# Side-chain preferences of a minibinder against a GNAT family acetyltransferase

The target was a GNAT family N-acetyltransferase from Paenibacillaceae: MLETRIAKIEDEYFTYEVYASTRNAEVSAWGWEENDRNAFLSMQWMMQRNSYLLQFPDAENLIVTYEGLKAGRLMIRRTPQKIQVIDISLLPPFRNRGIGSSLLKKLQNEALMKGQVIELHVTLHSPARNLYERLGFQLQESSDLYWKMAWLPMQVNDSERRSGNE

The starting design was a 77-residue minibinder: SIDQEKFAEEMAEGFKKLARKAVDRKGSTPESEKLLEELYRELDEAADDIVKKNPAEAHKRMGEAMSRFMAKLLKIK

In silico complex, binder last:
């Protein structure tokens, strides 16, 4: 059972853990002492929080639960015209199980019913880019830091008809 | 309300301290000191110039600068 709920203040440490887990492979390779590693990750997390608050003060911060366990976070912003996926991140035990795809497909169904587009930004080296492309997200803009991708309901309908043949 | 320039300055100083520790732990060389100088310049640019236009971009650039710096530092010797 895959569900989402609004994050509460008691979830703050969990959201830090999710963030830290996305950086763990890279940062562990640096060979730093635990205190220095934690200081780096804490600073990076505070910068991300601050950046999101500035850009998306009206965003929904959601905790993703799977089989009753806290699995990750999903941060989205809804307007009448679009759904913005600001952050979608899972703890390692919950990755590569189709959970990310299922979350995005639920948003695609909502967007289709309401005539909305879905937008997101992905860093140039993120492995999540492959998932977004498989789900029919297309590159809209690029910079030296990120790609802006979007999913349009008409394009997804064509893709699902072809996929449904298999 | 948070002062974005002061916040970015504090983060840049924190990253500089960690990077200095990394160089010193490995053993300072002319090459590693040059990498550190380049990192300091990148962190200062993000905290002093980029943050004024786009704080989110500044934060991403600071993190990427640290990652590039560490990747290069680990390859010395």
């Amino acid at each position: 059972m895959l569900e989402t709920r609004i994050a509460k203040i008691e979830d703050e440490y969990f959201t830090y853990e999710v963030y830290a887990s996305t950086r763990n492979a890279e940062v562990s390779a640096w060979g730093w002492e635990e205190n220095d590693r934690n200081a780096f990750l804490s600073m990076q997390w505070m910068m991300q929080r601050n950046s999101y608050l500035l850009q998306f003060p009206d965003a929904e911060n959601l905790i993703v639960t799977y089989e009753g366990l806290k699995a990750g976070r999903l941060m989205i912003r809804r307007t009448p015209q679009k759904i913005q996926v600001i952050d979608i991140s899972l703890l390692p035990p919950f990755r590569n199980r189709g959970i990310g795809s299922s979350l995005l497909k639920k948003l695609q169904n909502e967007a289709l019913m309401k005539g909305q587009v879905i937008e997101l930004h992905v860093t140039l080296h993120s492995p999540a880019r492959n998932l977004y492309e498989r789900l029919g997200f297309q590159l809209q803009e690029s910079s030296d830091l990120y790609w802006k991708m979007a999913w349009l309901p008409m394009q997804v309908n064509d893709s699902e008809r072809r996929s449904g043949n298999e | 309300s948070i002062d974005q320039e002061k916040f970015a300055e504090e983060m840049a100083e924190g990253f500089k301290k960690l990077a200095r520790k990394a160089v010193d732990r490995k053993g300072s060389t002319p090459e590693s000191e040059k990498l550190l100088e380049e990192l300091y310049r990148e962190l200062d640019e993000a905290a002093d110039d980029i943050v004024k236009k786009n704080p989110a971009e500044a934060h991403k650039r600071m993190g990427e600068a640290m990652s590039r710096f560490m990747a290069k530092l680990l390859k010395i010797k």

The site was largely helical. Target residues Trp30, Trp32, Phe40, Met43, Met46 and Met47 formed a hydrophobic surface bordered by polar residues, including Glu26, Asp36, Gln44 and Asn50, and by a loop carrying Asp144 and Leu145. The binder met it with its first and third helices. All structures and binding changes described here were computed, and none was measured experimentally.

## The hydrophobic surface and its borders

The first candidate had leucine in place of Gln4, tyrosine in place of Leu18, phenylalanine in place of His59 and valine in place of Met70. On the target, Gln4 had hydrogen-bonded to Asn50 and His59 to the Met47 backbone, while Leu18 touched Trp32, Asp36, Phe40 and Met43, and Met70 both tryptophans. The candidate was expected to be a much weaker binder than the start. Both hydrogen bonds disappeared, Tyr18 lost target Phe40 and Val70 reached only Trp30, suggesting accumulated damage.

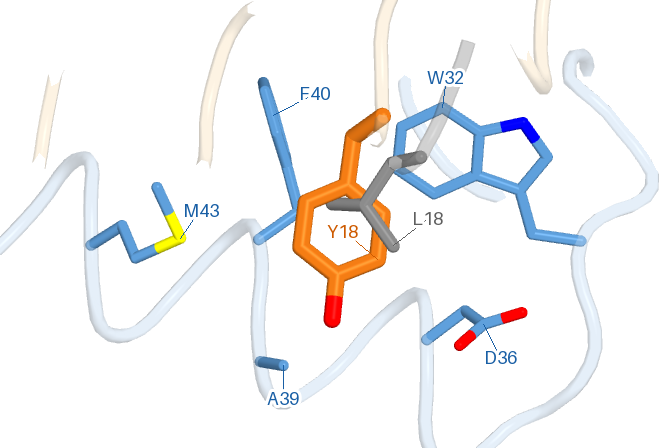
Tyrosine (orange) in place of binder Leu18 (gray), with target Trp32, Asp36, Phe40 and Met43 (blue). Only one of the repeated predictions is pictured each time, with dashes for its possible hydrogen bonds; a bond that most other predictions lack is treated as absent in the text.

Glycine in place of Ala22 removed a methyl group that had rested on target Trp32. Predicted affinity was essentially unchanged, and the start remained the running best. Gly22 only grazed the ring, so that contact probably contributed little.

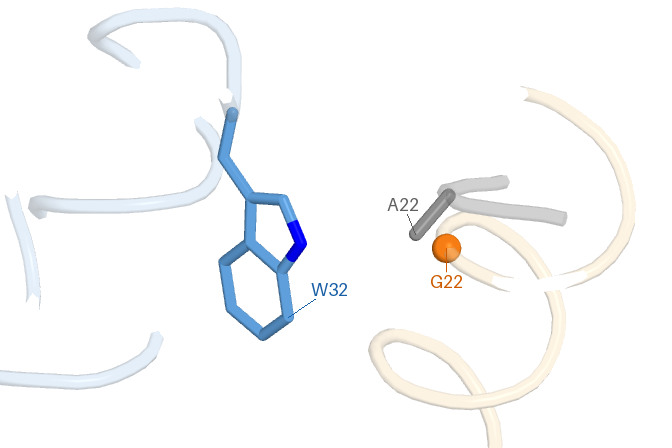
Glycine in place of binder Ala22, beside target Trp32.

Next came proline in place of Leu18, alanine in place of Arg25, glycine in place of Ala56 and asparagine in place of Glu57. Leu18 had sat in the hydrophobic patch, Arg25 had skimmed target Trp32 and Glu33, and Ala56 and Glu57 had met target Gln55 and Leu145, respectively. The set was predicted to destabilize the complex. Pro18 retained only target Trp32 and Phe40, and, lacking a backbone amide hydrogen, may have distorted the first helix.

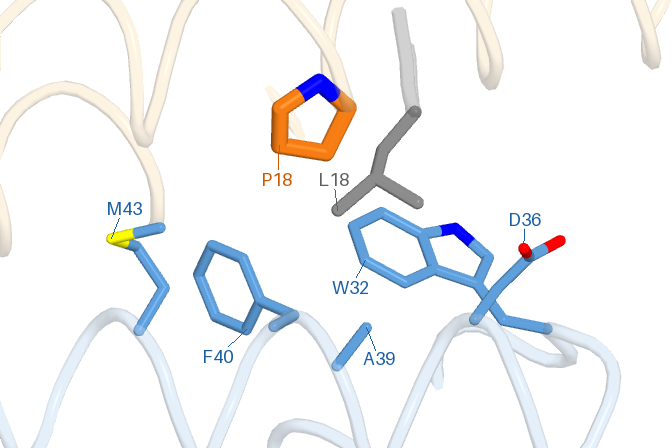
Proline in place of binder Leu18, with target Trp32, Phe40 and Met43.

Another candidate carried tyrosine in place of Ile2, asparagine in place of Phe7, serine in place of Ala56 and glutamine in place of Ser67. On the target, Ile2 had brushed Asn50, Phe7 had covered Met46, Met47 and Asn50, Ala56 had touched Gln55, and Ser67 had hydrogen-bonded to Glu26. These changes were expected to reduce affinity. Ser56 gained hydrogen bonds to target Ser51, apparently too little to offset losses that included the Phe7 packing and the Ser67 bond.

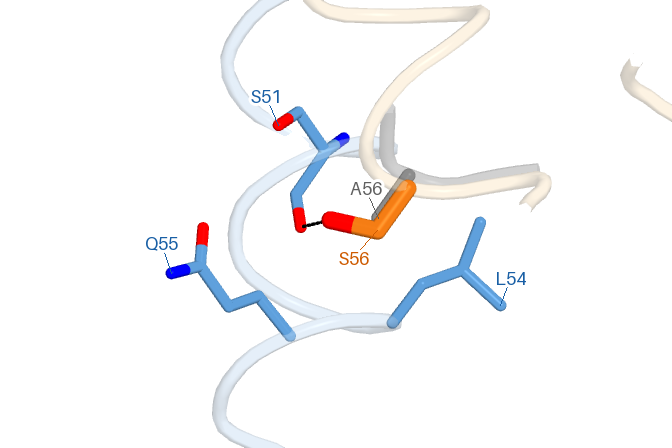
Serine in place of binder Ala56 near target Ser51, Leu54 and Gln55, with the old binder superposed on the new pose.

Phenylalanine in place of Met11 and isoleucine in place of Phe15 were combined with serine in place of Met66 and arginine in place of Ser67. Met11 and Phe15 had shared target Met43 and Met47, with Phe15 also reaching Phe40 and Gln44. Met66 had touched target Trp32 and Phe40, and Ser67 had bonded to Glu26. A much weaker binder was predicted. Phe11 kept its partners, but Ile15 lost target Gln44 and Met47, and Ser66 lost Trp32. Arg67 lay near target Arg23, so charge repulsion may have compounded the thinner packing.

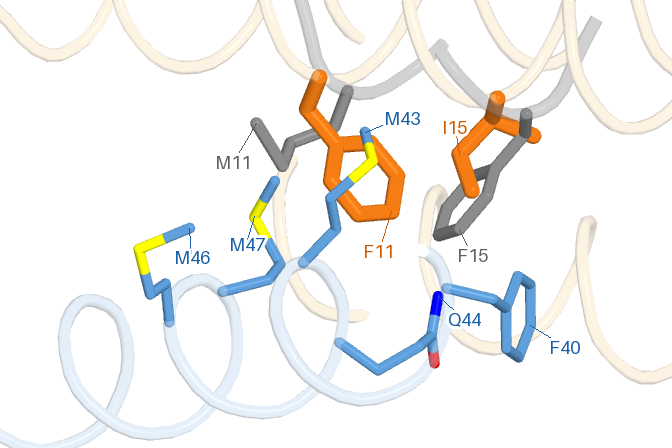
Isoleucine in place of binder Phe15 and phenylalanine in place of Met11, with target Phe40, Met43, Gln44 and Met47.

## Around target Trp32 and Asp36

Methionine in place of Leu18 altered only the side chain lying against target Trp32, Asp36, Phe40 and Met43. The complex was predicted to be about as stable as before, and the change was not kept. Met18 exchanged target Asp36 for Ala39 and held the rest, suggesting that a flexible hydrophobic residue of similar size could serve equally well.

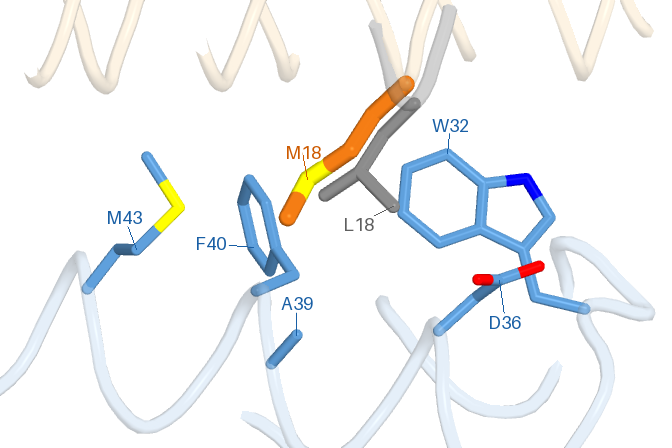
Methionine in place of binder Leu18, with target Trp32, Ala39, Phe40 and Met43.

The following candidate had histidine in place of Lys21, phenylalanine in place of Ala22, valine in place of Glu57 and methionine in place of Gly63. Lys21 had formed a salt bridge with target Asp36, while the others had touched Trp32, Leu145 and, faintly, Gln44, respectively. The combination was expected to reduce affinity sharply. The binder could not be placed reliably, so no contacts were available to explain the result.

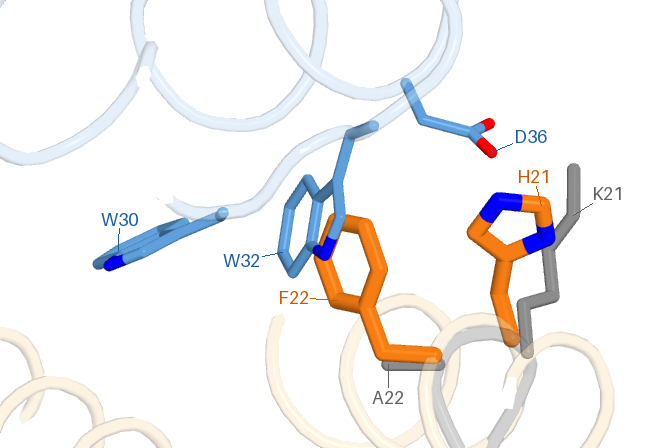
Phenylalanine in place of binder Ala22 and histidine in place of Lys21, overlaid on the earlier pose near target Trp30, Trp32 and Asp36.

Threonine in place of Phe7 and arginine in place of Leu18 came with tyrosine in place of Arg25 and aspartate in place of Glu64. The first pair had covered parts of the hydrophobic surface, whereas Arg25 had only brushed target Trp32 and Glu33, and Glu64 target Leu145. This set was predicted to destabilize the complex greatly. Again no dependable binding geometry emerged, although a charge at position 18 and a small polar residue at 7 plausibly suited their nonpolar surroundings poorly.

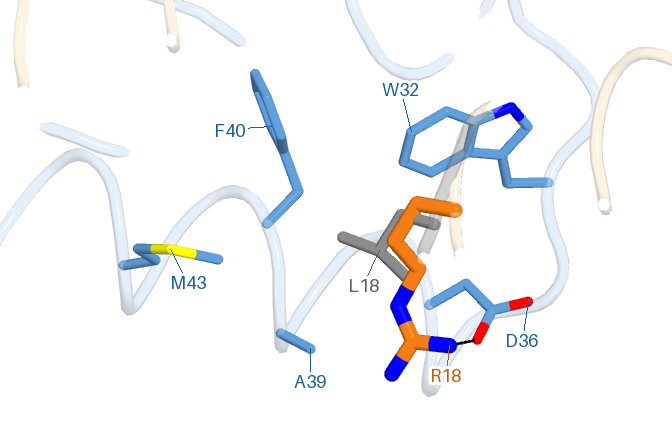
Arginine in place of binder Leu18, with target Trp32, Asp36, Phe40 and Met43.

## Along the target helix from Phe40 to Gln55

One candidate combined glutamine in place of Ile2, tyrosine in place of Phe7, tryptophan in place of Ala22 and phenylalanine in place of Glu57. On the target, Ile2 had lain near Asn50, Phe7 on Met46, Met47 and Asn50, Ala22 on Trp32 and Glu57 on Leu145. It was expected to bind about as well as the running best and was set aside. Tyr7 hydrogen-bonded to the target's Met46 backbone, Trp22 met target Gly31 and Trp32, and Phe57 met target His121 and Tyr146. These positions seemed to accommodate aromatic rings, though gains and losses may have cancelled.

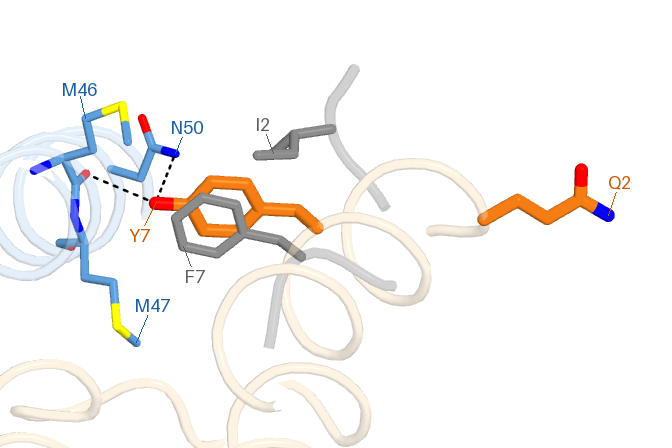
Tyrosine in place of binder Phe7 and glutamine in place of Ile2, with target Met46, Met47 and Asn50.

Tyrosine in place of Phe7 recurred alongside glycine in place of Leu18, serine in place of Ala56 and arginine in place of Glu57. The old residues' target partners had included Met47, Phe40, Gln55 and Leu145, respectively. A large reduction in affinity was predicted. Tyr7 and Ser56 formed new hydrogen bonds, but Gly18 scarcely reached even target Trp32. Removing the leucine side chain was a plausible cause, though it was not tested alone.

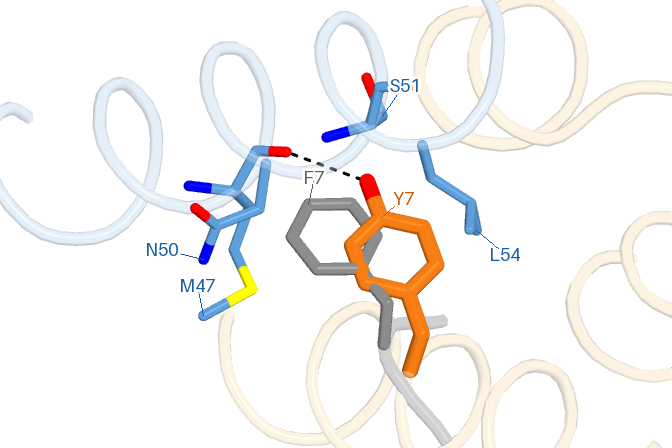
Tyrosine in place of binder Phe7 near target Met47, Asn50, Ser51 and Leu54, with the old binder superposed on the new pose.

Histidine in place of Phe15 changed the ring that had contacted target Phe40, Met43, Gln44 and Met47. It was predicted to stabilize the complex, and this candidate became the running best. His15 still lay against target Phe40 and Met43 and now hydrogen-bonded to Gln44, whose backbone gained a bond from binder His59. A flat, polar ring probably suited this boundary between hydrophobic and polar surface, even though binder Arg61 lost its salt bridge to target Asp144.

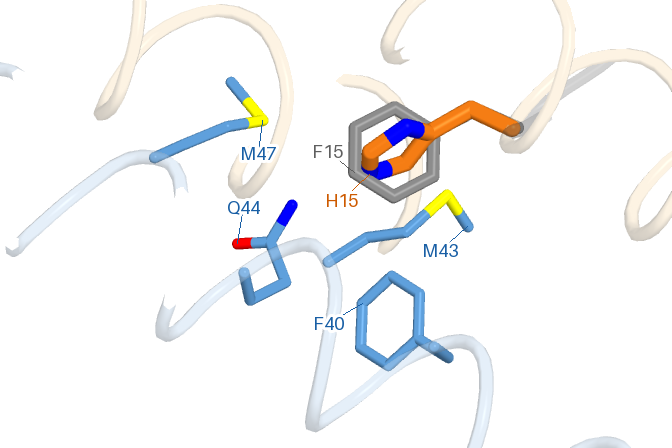
Histidine in place of binder Phe15, with target Phe40, Met43, Gln44 and Met47.

## The binder's third helix and its neighbours on the first

With His15 retained, glutamine was put in place of Leu74, which had leaned on target Trp30. No appreciable shift in affinity was expected, and leucine stayed. Gln74 hydrogen-bonded to the backbone of target Ala29, perhaps compensating for the lost packing.

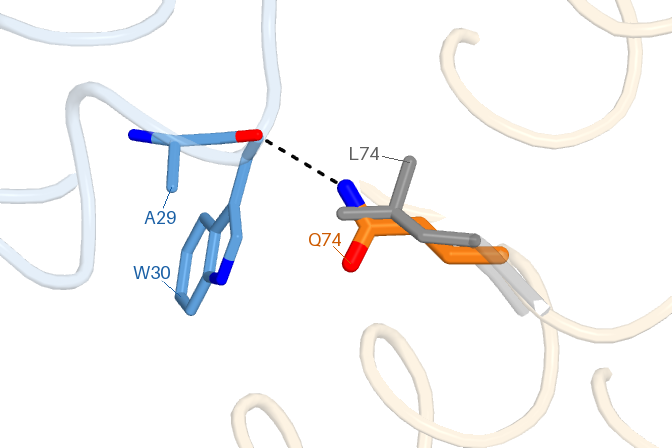
Glutamine in place of binder Leu74, with target Ala29 and Trp30.

Glycine in place of Leu18 was then joined by phenylalanine in place of both Arg25 and Lys60, and valine in place of Pro55. In the running best, Leu18 had filled the patch around target Phe40, Arg25 had paired with target Asp36, Pro55 had touched target Ser51 and Leu54, and Lys60 had grazed target Thr123 and Tyr146. The candidate was expected to be a far weaker binder. Val55 preserved its contacts and Phe60 met target Thr123, but the salt bridge vanished and Gly18 left its patch almost bare, again suggesting a need for a side chain there.

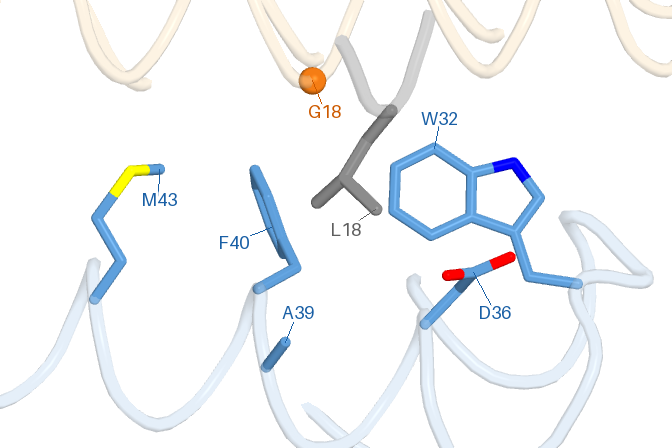
Glycine in place of binder Leu18, with target Trp32, Asp36, Ala39, Phe40 and Met43.

A further candidate had methionine in place of both Ala19 and Lys60, alanine in place of His59 and serine in place of Gly63. Ala19 had lacked a consistent partner, while His59 had bonded to the target's Gln44 backbone and touched Met47 and Gln48. Lys60 had only approached target Thr123 and Tyr146, and Gly63 target Arg23 and Gln44. Together the changes were expected to enhance affinity, and all passed into the running best. On the target, Met19 engaged Trp32 and Phe40, Met60 lay against Leu145 and Tyr146, Ser63 hydrogen-bonded to Arg23 and Gln44, and Ala59 kept Met47. Recruiting underused positions probably helped, although no single change could be credited.

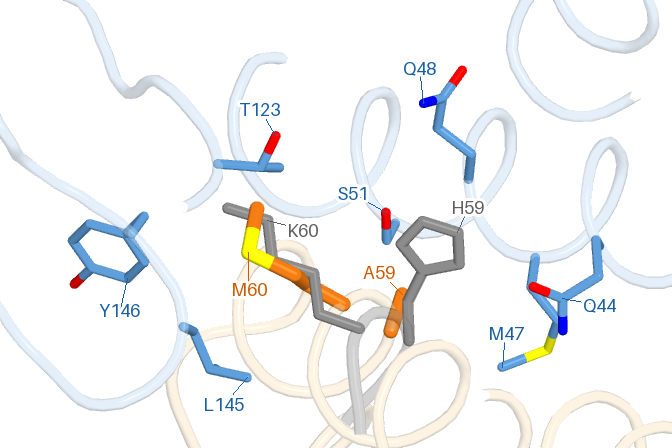
Alanine in place of binder His59 and methionine in place of Lys60, with target Gln44, Met47, Leu145 and Tyr146.

On that background, phenylalanine in place of Met70 altered a contact with target Trp30 and Trp32. The change was predicted to destabilize the complex. Phe70 touched the same tryptophans, so the contacts offered no explanation, though a rigid ring may have fitted less comfortably than a flexible chain.

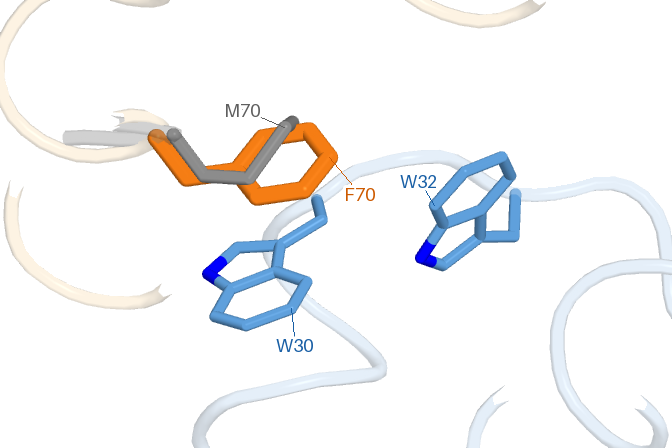
Phenylalanine in place of binder Met70, with target Trp30 and Trp32.

Valine in place of Gln4 was combined with leucine in place of Met11, phenylalanine in place of Gly14 and histidine in place of Met66. On the target, Gln4 had bonded to Asn50 and touched Leu54, Met11 had spanned Met43, Met46 and Met47, Gly14 had skimmed Met43, and Met66 had met Phe40. The result was expected to be a weaker binder. Phe14 reached target Ala39 and Met43, but Val4 lost the hydrogen bond, Leu11 lost target Met46, and His66 set a polar ring against Phe40. These costs may have outweighed the added packing.

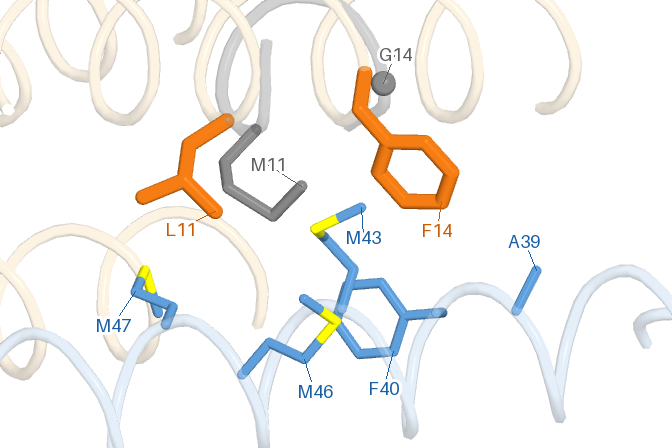
Leucine in place of binder Met11 and phenylalanine in place of Gly14, with target Ala39, Met43, Met46 and Met47.

## The interface as a whole

The best design overall carried His15, Met19, Ala59, Met60 and Ser63. It had a confidently modelled interface and was expected to be a stronger binder than the start.

Its sequence was: SIDQEKFAEEMAEGHKKLMRKAVDRKGSTPESEKLLEELYRELDEAADDIVKKNPAEAAMRMSEAMSRFMAKLLKIK

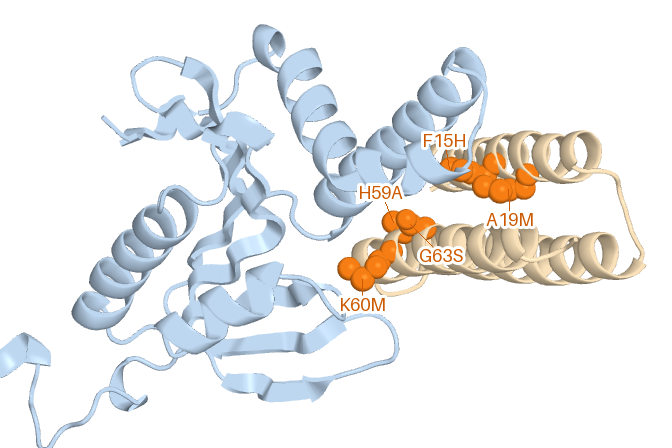
The final complex, with the target pale blue, the binder pale orange and side chains differing from the start as orange spheres.

The predictions favored hydrophobic coverage from target Trp30 to Met47, supplied by binder Phe7, Met11, Leu18, Met19, Met66 and Met70. Single changes supported leucine or methionine at position 18, methionine over phenylalanine at 70, and histidine at 15, where it could both pack and hydrogen-bond to target Gln44. Methionines at 19 and 60, a small residue at 59 and serine at 63, facing target Arg23 and Gln44, were favored as a group. Binder positions 22 and 74 were more permissive.

On the less certain evidence of combined changes, the predictions favored avoiding glycine, proline, arginine or tyrosine at binder position 18, small polar residues at 7, polar residues at 66, and a positive charge at 67 beside target Arg23.